Interviewer: What surface does this minibinder cover on its target, a DUF695 domain-containing protein from Bacteroidota? Here are the sequences.

Target: MAFFSFKKENKEDKFWNWFIKNEEYIYKNVDNLELRDAIFDDITEHFQEIDENLTFEFSPIHENGIREFSISADGIEESFSAVNKMISKSPKLKNWQFNSFRQRIPGDELTINYGDYKIGYDDIYFTYSTENDELGIELFTRNFDDSGEMKNVIYILLDGLIGEYDVTVNINWIEWKKLEEKNIQNLQPLTDLRKVIDHRKKLN

Starting binder: METIEEAIEEFAEDHDVDLDDLRSIVENVRSRVKRKNLDSPETAEKFKKQLIRELQRYLYSVSDDSDPITISVNFPFEE

This is the structural model for those sequences.
Amino acid sequence: MAFFSFKKENKEDKFWNWFIKNEEYIYKNVDNLELRDAIFDDITEHFQEIDENLTFEFSPIHENGIREFSISADGIEESFSAVNKMISKSPKLKNWQFNSFRQRIPGDELTINYGDYKIGYDDIYFTYSTENDELGIELFTRNFDDSGEMKNVIYILLDGLIGEYDVTVNINWIEWKKLEEKNIQNLQPLTDLRKVIDHRKKLN
Amino acid sequence: METIEEAIEEFAEDHDVDLDDLRSIVENVRSRVKRKNLDSPETAEKFKKQLIRELQRYLYSVSDDSDPITISVNFPFEE
């Protein structure tokens, strides 16, 4: 009996098969800036065939010899299922850790200068509500101007603080407010948001 | 008007890092954001956001993370 299996290699499997064939080269050379462009072009080509909003990040090689490869949807929730599907098909490789979404960056101090904006963690305070088992936050930012550009800078800070997934999925709403210095003692510093997010994730 | 090249030259001086490393980072970000569309506001914003993120990761990888991190990038791009 002849069994015909038409194996249409889906685009996720095509990417991971390519990655497996090249993983030792990528692991060794992604920090080599002369070789990096070709590696990134190949990954980008695969990702663009899968979902237009996919991007990626490599970590340095950590002290334990692990390099992380994180797949991101740039905070676009409608593409999160594509990220999760990619990672669900990822191989187990000795020197790699594959992550869904941008990961937290260590440290409690970060400042972004972008155009006329200079915004750091220490410029943002918050309050939060857990009504109806939904986390909503009010963000109070020094000199807040309600522009899309300023909100983008604040999202960069939030992604670094708690990670892309939690910003997008585990914060149900954000109210954007200008910080009034006289009110700071009634507010929490932004870095406390890590504890709020982490506590809620443990309850679930 | 400050170009991308002028912006990364200033970044390299401000953070005492290798300018050739930054040139490679810029090229990597261009390839991921399809640089041919940088003239559109949407594509330009994606490029700027991704470049800031990559510079943040670069400084983290080459510096002691016990120190405060400041990332300064000026984008004189036309809309």
């Amino acid at each position: 009996m002849a069994f015909f299996s038409f194996k249409k290699e889906n685009k996720e499997d095509k990417f991971w098969n390519w990655f497996i064939k090249n993983e030792e080269y990528i692991y060794k050379n992604v920090d080599n800036l002369e070789l990096r462009d070709a590696i990134f072009d190949d990954i980008t080509e695969h990702f663009q065939e899968i979902d237009e909003n996919l991007t990626f990040e490599f970590s340095p090689i950590h002290e334990n010899g692990i390099r992380e490869f994180s797949i991101s949807a740039d905070g676009i929730e409608e593409s999160f299922s594509a990220v999760n599907k990619m990672i669900s098909k990822s191989p187990k490789l000795k020197n790699w850790q594959f992550n869904s979404f941008r990961q937290r960056i260590p440290g409690d101090e970060l400042t972004i200068n972008y155009g006329d904006y200079k915004i750091g963690y220490d410029d943002i305070y918050f309050t939060y509500s857990t009504e109806n088992d939904e986390l909503g936050i009010e963000l109070f930012t020094r000199n807040f101007d309600d522009s899309g550009e300023m909100k983008n800078v604040i999202y960069i800070l939030l992604d670094g603080l708690i990670g892309e997934y939690d910003v997008t999925v585990n914060i149900n709403w954000i109210e954007w407010k200008k910080l009034e210095e006289k009110n700071i003692q009634n507010l929490q510093p932004l870095t406390d948001l890590r504890k709020v997010i982490d506590h809620r994730k443990k309850l679930n | 008007m400050e170009t991308i090249e002028e912006a990364i030259e200033e970044f390299a001086e401000d953070h005492d890092v290798d300018l050739d490393d930054l040139r490679s980072i810029v090229e990597n970000v261009r390839s991921r954001v399809k640089r041919k569309n940088l003239d559109s506001p949407e594509t330009a914003e994606k490029f700027k956001k991704q470049l800031i993120r990559e510079l943040q990761r670069y400084l983290y990888s080459v510096s002691d993370d016990s120190d405060p991190i400041t990332i300064s990038v000026n984008f004189p791009f036309e809309e």

Designer: Binder helix 2 lies against the target's Leu33, Arg36 and Phe40, and helix 3 covers its Ile105, Ile112, Tyr114 and Ile156, near charged Glu57 and Arg102. A binder strand pairs with the target's backbone at Thr111 and Asn113. All structures and outcomes here are computed, not measured.

Interviewer: Each variant modifies the template, the best binder so far. What about lysine 34 to leucine with valine 73 to isoleucine?

Designer: Lys34 has no steady contact, while Val73 bonds backbone to backbone with the target's Asn113. Predicted binding is weaker. No reliable pose emerges, so the cause is unclear.

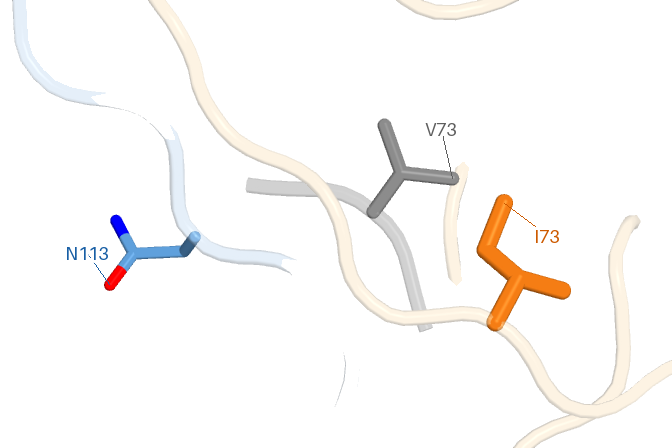
Valine 73 to isoleucine near target Asn113, with the old side chain gray, the new orange and the target blue. Each close-up shows one of several predicted models, with close polar atoms joined by dashes; some don't hold up in repeat predictions, and the text doesn't count them.

Interviewer: Arginine 35 to serine, glutamate 45 to lysine and serine 72 to aspartate?

Designer: Arg35 is free of the target, Glu45 hydrogen-bonds to target Tyr114, and Ser72 to target Asn113. The predicted gain makes this the template. Asp72 keeps its bond, while Lys45 only grazes Tyr114. Binder Val73 and Asn74 now meet that ring, and Asn74 bonds to the backbone of target Gly115, which may explain the gain.

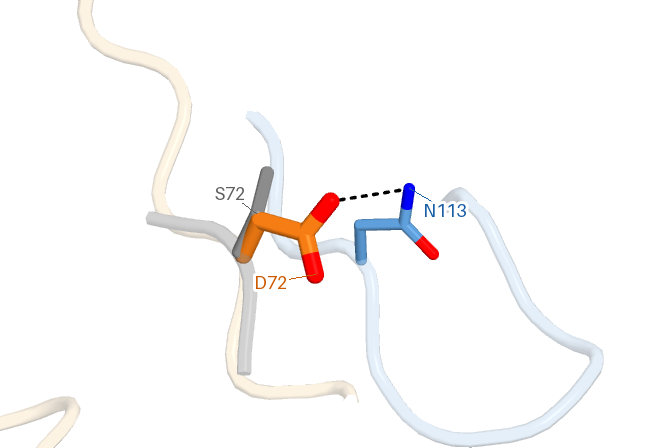
Serine 72 to aspartate beside target Asn113.

Interviewer: Tyrosine 60 to glycine, by itself?

Designer: Tyr60, in helix 3, rests on the target's Ile105 and Pro106. The result is a large predicted loss, with no dependable pose. This template may need the ring's packing, or tolerate helix-loosening glycine poorly.

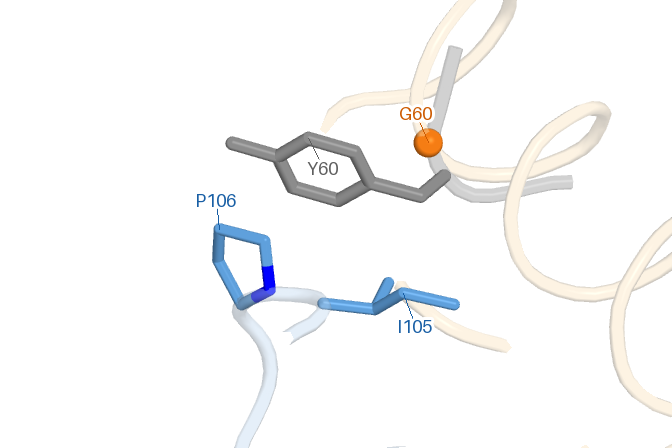
Tyrosine 60 to glycine near target Ile105 and Pro106.

Interviewer: Glutamine 50 to leucine, isoleucine 52 to glutamine and arginine 53 to tyrosine?

Designer: Gln50 brushes target Thr55, Ile52 sits against target Ile112, Tyr114 and Ile156, and Arg53 forms a salt bridge with target Glu57. Predicted binding is much weaker, and the placement is uncertain. Putting an amide into a hydrophobic patch and removing a charge pair could both hurt.

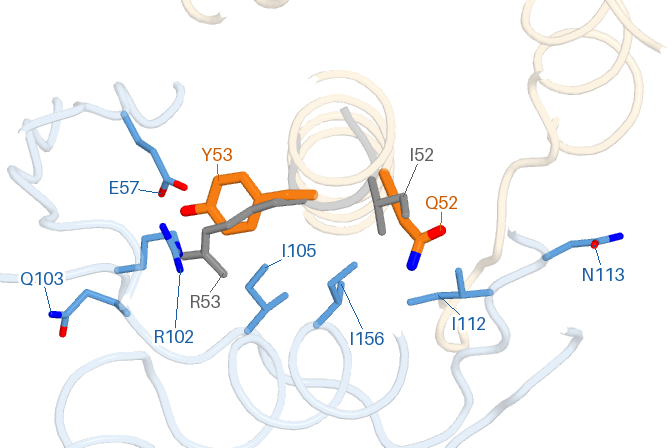
Isoleucine 52 to glutamine and arginine 53 to tyrosine among target Glu57, Arg102, Ile112 and Ile156.

Interviewer: Glutamate 10 to arginine?

Designer: Glu10 lies in helix 1, off the interface. This brings a predicted gain and is carried forward. Arg10 makes no contact either, but binder Ser24 now bonds to target Arg36, and Asp72 loses its bond to target Asn113. The effect seems indirect, perhaps through making an acidic binder less negative.

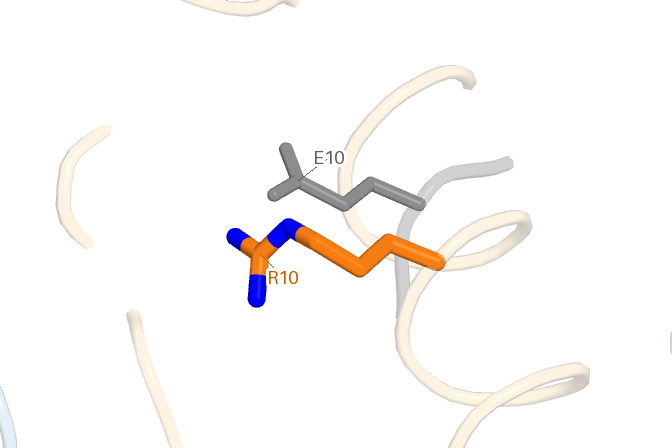
Glutamate 10 to arginine, with no target residue close enough to draw.

Interviewer: Lysine 49 to leucine, isoleucine 69 to arginine and proline 76 to glutamate?

Designer: Lys49 pairs with target Asp74 and touches Ile156. Ile69, in the strand, leans on target Leu110, and Pro76 has no partner. Predicted binding is stronger, so all three stay. Leu49 nestles against the target's Tyr114, Asn152 and Ile156, a largely hydrophobic spot that plausibly suits it. Arg69 keeps the strand pairing and adds a bond to the backbone of target Pro106. Either could contribute, while Glu76 stays clear of the target.

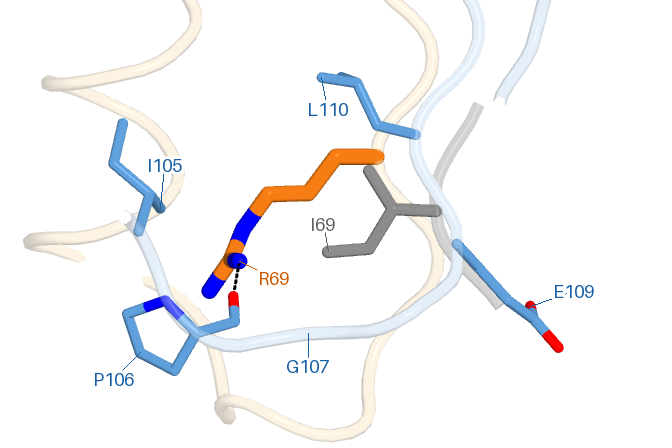
Isoleucine 69 to arginine near target Pro106, Glu109 and Leu110.

Interviewer: Histidine 15 to asparagine, asparagine 37 to glycine and alanine 44 to glutamate?

Designer: None of these holds a contact with the target. There is a predicted gain, and the template takes all three. The new residues make no contacts either. Binder Arg57 picks up a bond to the backbone of target Gln103, but the contacts explain little.

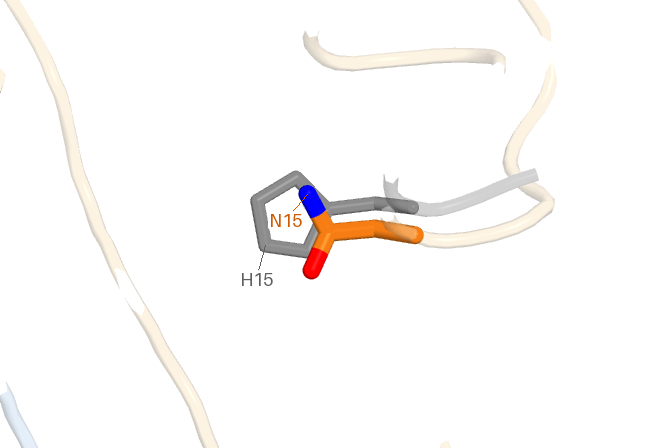
Histidine 15 to asparagine, with no target residue within drawing range.

Interviewer: Leucine 22 to glutamate, glutamine 56 to glutamate and valine 73 to tyrosine?

Designer: Leu22 is off the interface, Gln56 lies on target Ile105 and Leu110, and Val73 meets target Asn113 and Tyr114. Predicted binding is far weaker. The binder shifts: Glu56 pairs with target Lys151, while Tyr73 occupies the target's isoleucine patch and bonds to its Glu57. These contacts apparently fail to replace the lost backbone bond at 73 and the packing lost by binder Lys48, Leu49 and Ile52.

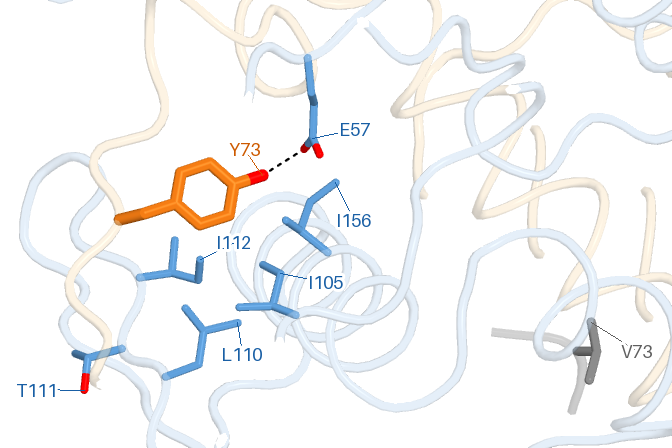
Valine 73 to tyrosine among target Glu57, Ile105, Leu110, Ile112 and Ile156.

Interviewer: Leucine 49 to arginine, valine 73 to alanine and asparagine 74 to tyrosine?

Designer: All three touch target Tyr114, and Asn74 also bonds to target Gly115. They give a large predicted loss and no trustworthy pose. Disturbing several sides of the Tyr114 contact at once is a likely cause.

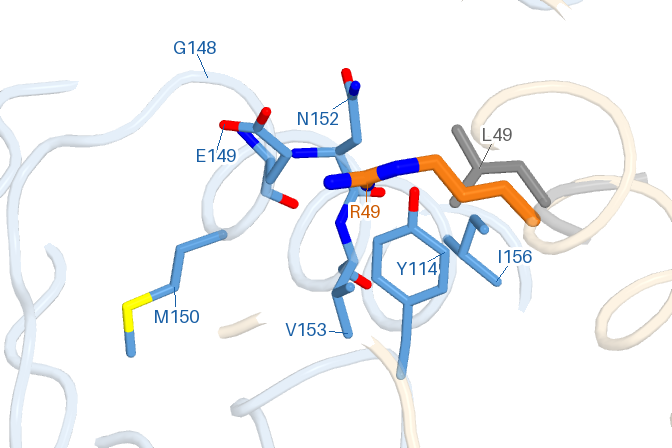
Leucine 49 to arginine near target Tyr114, Asn152 and Ile156.

Interviewer: Aspartate 21 to serine, leucine 22 to phenylalanine and tyrosine 60 to histidine?

Designer: Only Tyr60 contacts the target, at Ile105 and Pro106. Predicted binding weakens. His60 keeps the same neighbors, and the other two remain unengaged. Binder Arg57 loses its bond to target Gln103, but no clear cause stands out.

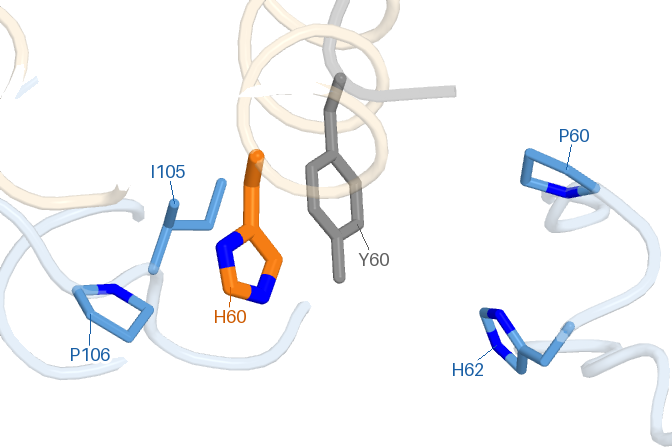
Tyrosine 60 to histidine beside target Ile105 and Pro106.

Interviewer: Serine 40 to leucine with tyrosine 60 to glycine?

Designer: Ser40, in helix 3, has no target partner, and Tyr60 still covers target Ile105 and Pro106. This is a predicted gain and becomes the template. Leu40 makes no contact and Gly60 only skims Ile105, but in helix 2, Glu27 meets target Leu33, and Ser31 meets target Arg36 and Asp37. The same glycine alone gave a large predicted loss earlier, so Leu40 or the intervening changes presumably make the ring dispensable.

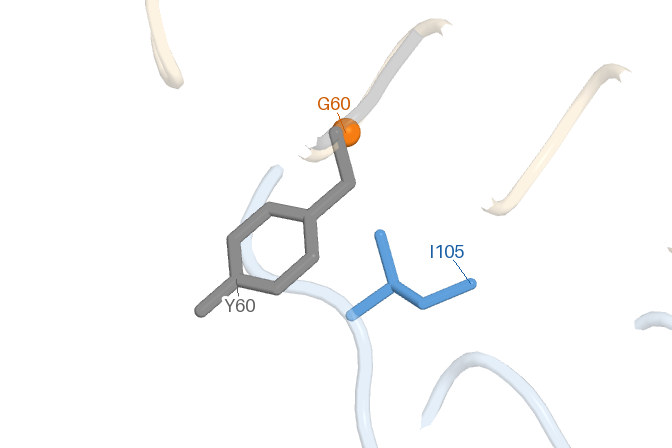
Tyrosine 60 to glycine beside target Ile105.

Interviewer: Leucine 49 to histidine, glutamate 54 to alanine and glutamine 56 to glycine?

Designer: Leu49 touches target Tyr114 and Ile156, Glu54 sits near the like-charged target Glu57, and Gln56 rests on target Ile105 and Leu110. Predicted binding is about unchanged, so the template stands. His49 keeps leucine's partners, while Ala54 and Gly56 hardly reach the target. Relief from repulsion may offset lost packing.

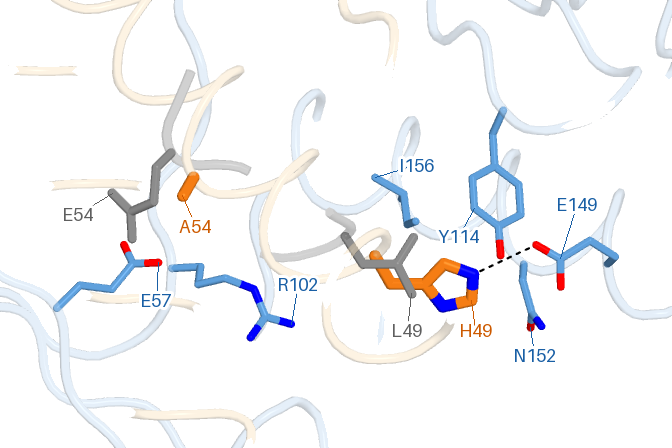
Leucine 49 to histidine and glutamate 54 to alanine near target Glu57, Tyr114 and Ile156.

Interviewer: Serine 24 to asparagine and glutamate 54 to lysine?

Designer: Ser24 hydrogen-bonds to target Asp31, and Glu54 faces target Glu57. A large predicted loss follows. Asn24 loses the bond, and Lys54 forms no salt bridge despite its complementary charge. Binder Ser31 also stops packing on target Arg36 and Phe40, and Gln50 loses its bond to target Glu57, suggesting both helices sit less well.

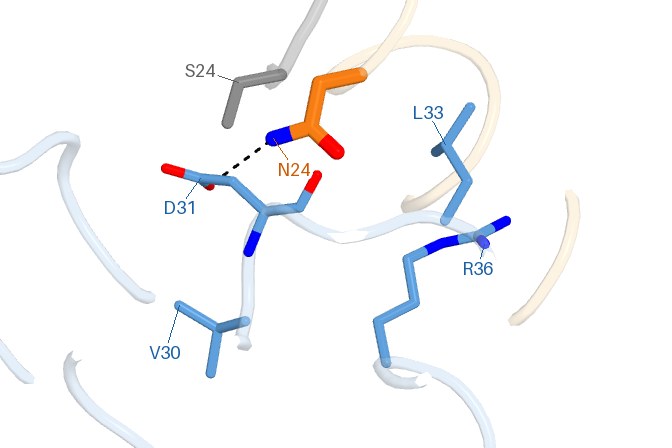
Serine 24 to asparagine near target Asp31, Leu33 and Arg36.

Interviewer: Serine 24 to glutamate, glutamine 50 to leucine and arginine 57 to glutamate?

Designer: Ser24 bonds to target Asp31, Gln50 to target Glu57 and Arg102, and Arg57 pairs with target Glu68. Predicted binding comes out weaker. The new glutamates find target Arg36 and Arg102, but also lie near its acidic Asp31 and Glu57. That repulsion, along with leucine's inability to keep glutamine's bonds, may outweigh the new salt bridges.

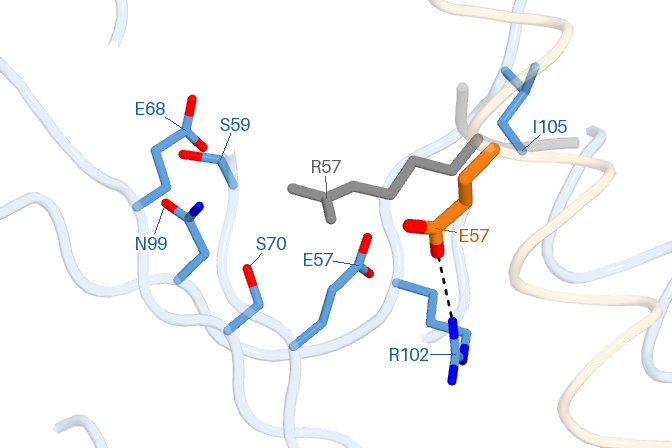
Arginine 57 to glutamate among target Glu57, Glu68 and Arg102.

Interviewer: Glutamate 27 to phenylalanine, glutamine 56 to glutamate and asparagine 74 to tryptophan?

Designer: Glu27 touches target Leu33, Gln56 target Ile105 and Leu110, and Asn74 target Tyr114 and Gly115. The predicted loss is large. Phe27 adds contact with target Arg36, but Glu56 puts a charge against hydrophobic side chains, and Trp74 trades asparagine's packing and backbone bond for contact with target Asn113. Either of those two could be costly.

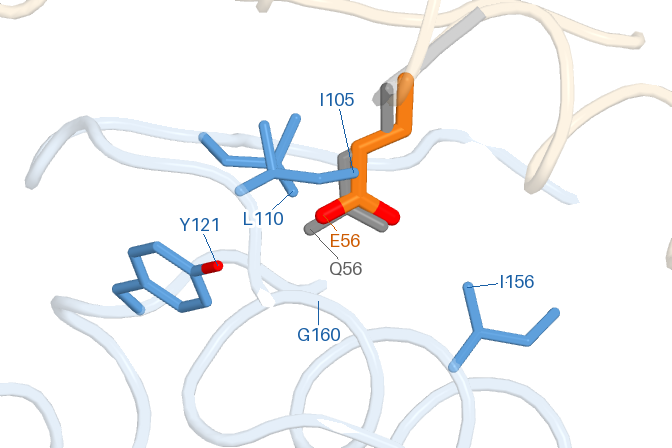
Glutamine 56 to glutamate beside target Ile105 and Leu110.

Interviewer: Leucine 49 to valine, glutamate 54 to tyrosine and aspartate 72 to lysine?

Designer: Leu49 contacts target Tyr114 and Ile156, Glu54 target Glu57, and Asp72 target Asn113. Predicted binding is much weaker, without a credible pose. Valine is shorter and less suited to helices than leucine, but its share of the loss is unknown.

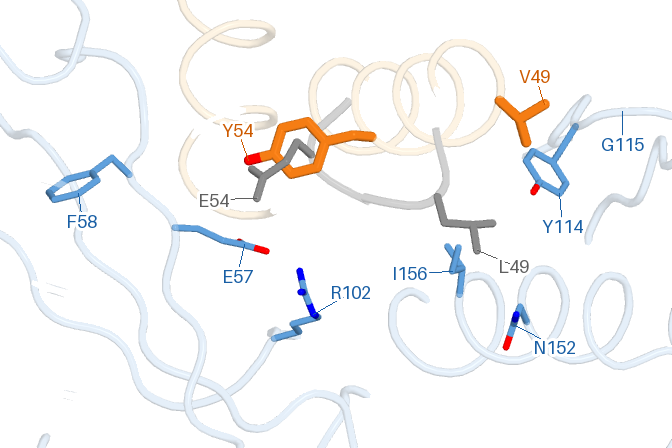
Leucine 49 to valine and glutamate 54 to tyrosine near target Glu57, Tyr114 and Ile156.

Interviewer: Which design is best overall?

Designer: The template that gained Leu40 and Gly60, with far stronger predicted binding than the start and a confidently modelled interface: METIEEAIERFAEDNDVDLDDLRSIVENVRSRVKSKGLDLPETEKKFKLQLIRELQRYLGSVSDDSDPRTIDVNFEFEE

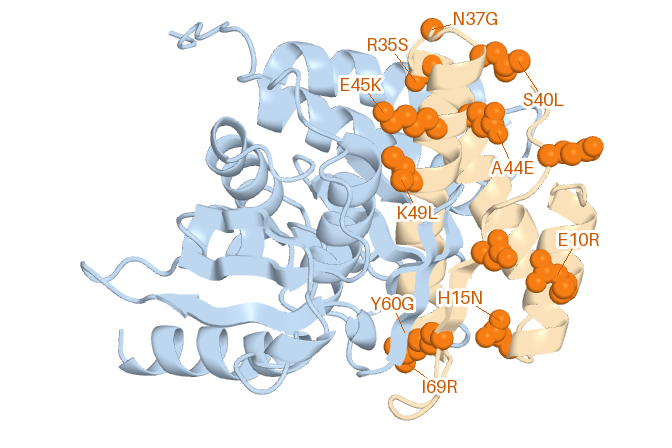
The final complex, target pale blue and binder pale orange, with side chains that differ from the start as orange spheres.

Interviewer: What does this target want from a binder?

Designer: The predictions favor hydrophobic side chains such as binder Leu49 and Ile52 against target Tyr114 and Ile156, although histidine at 49 appears tolerated. They favor a strand paired with target Glu109, Thr111 and Asn113, with Arg69 at one end and compact Val73 and Asn74 at the other. Polar groups suit the charged areas: binder Ser24 for target Asp31, Gln50 for target Glu57 and Arg102, and Arg53 and Arg57 for target Asp159 and Glu68.

The predictions disfavor variants with glutamate at binder position 56, aromatics at 73 or 74, leucine at 50, or larger residues at 24. Those changes always come with others, so the warnings are tentative. Whether position 60 needs a ring appears to depend on the rest of the binder.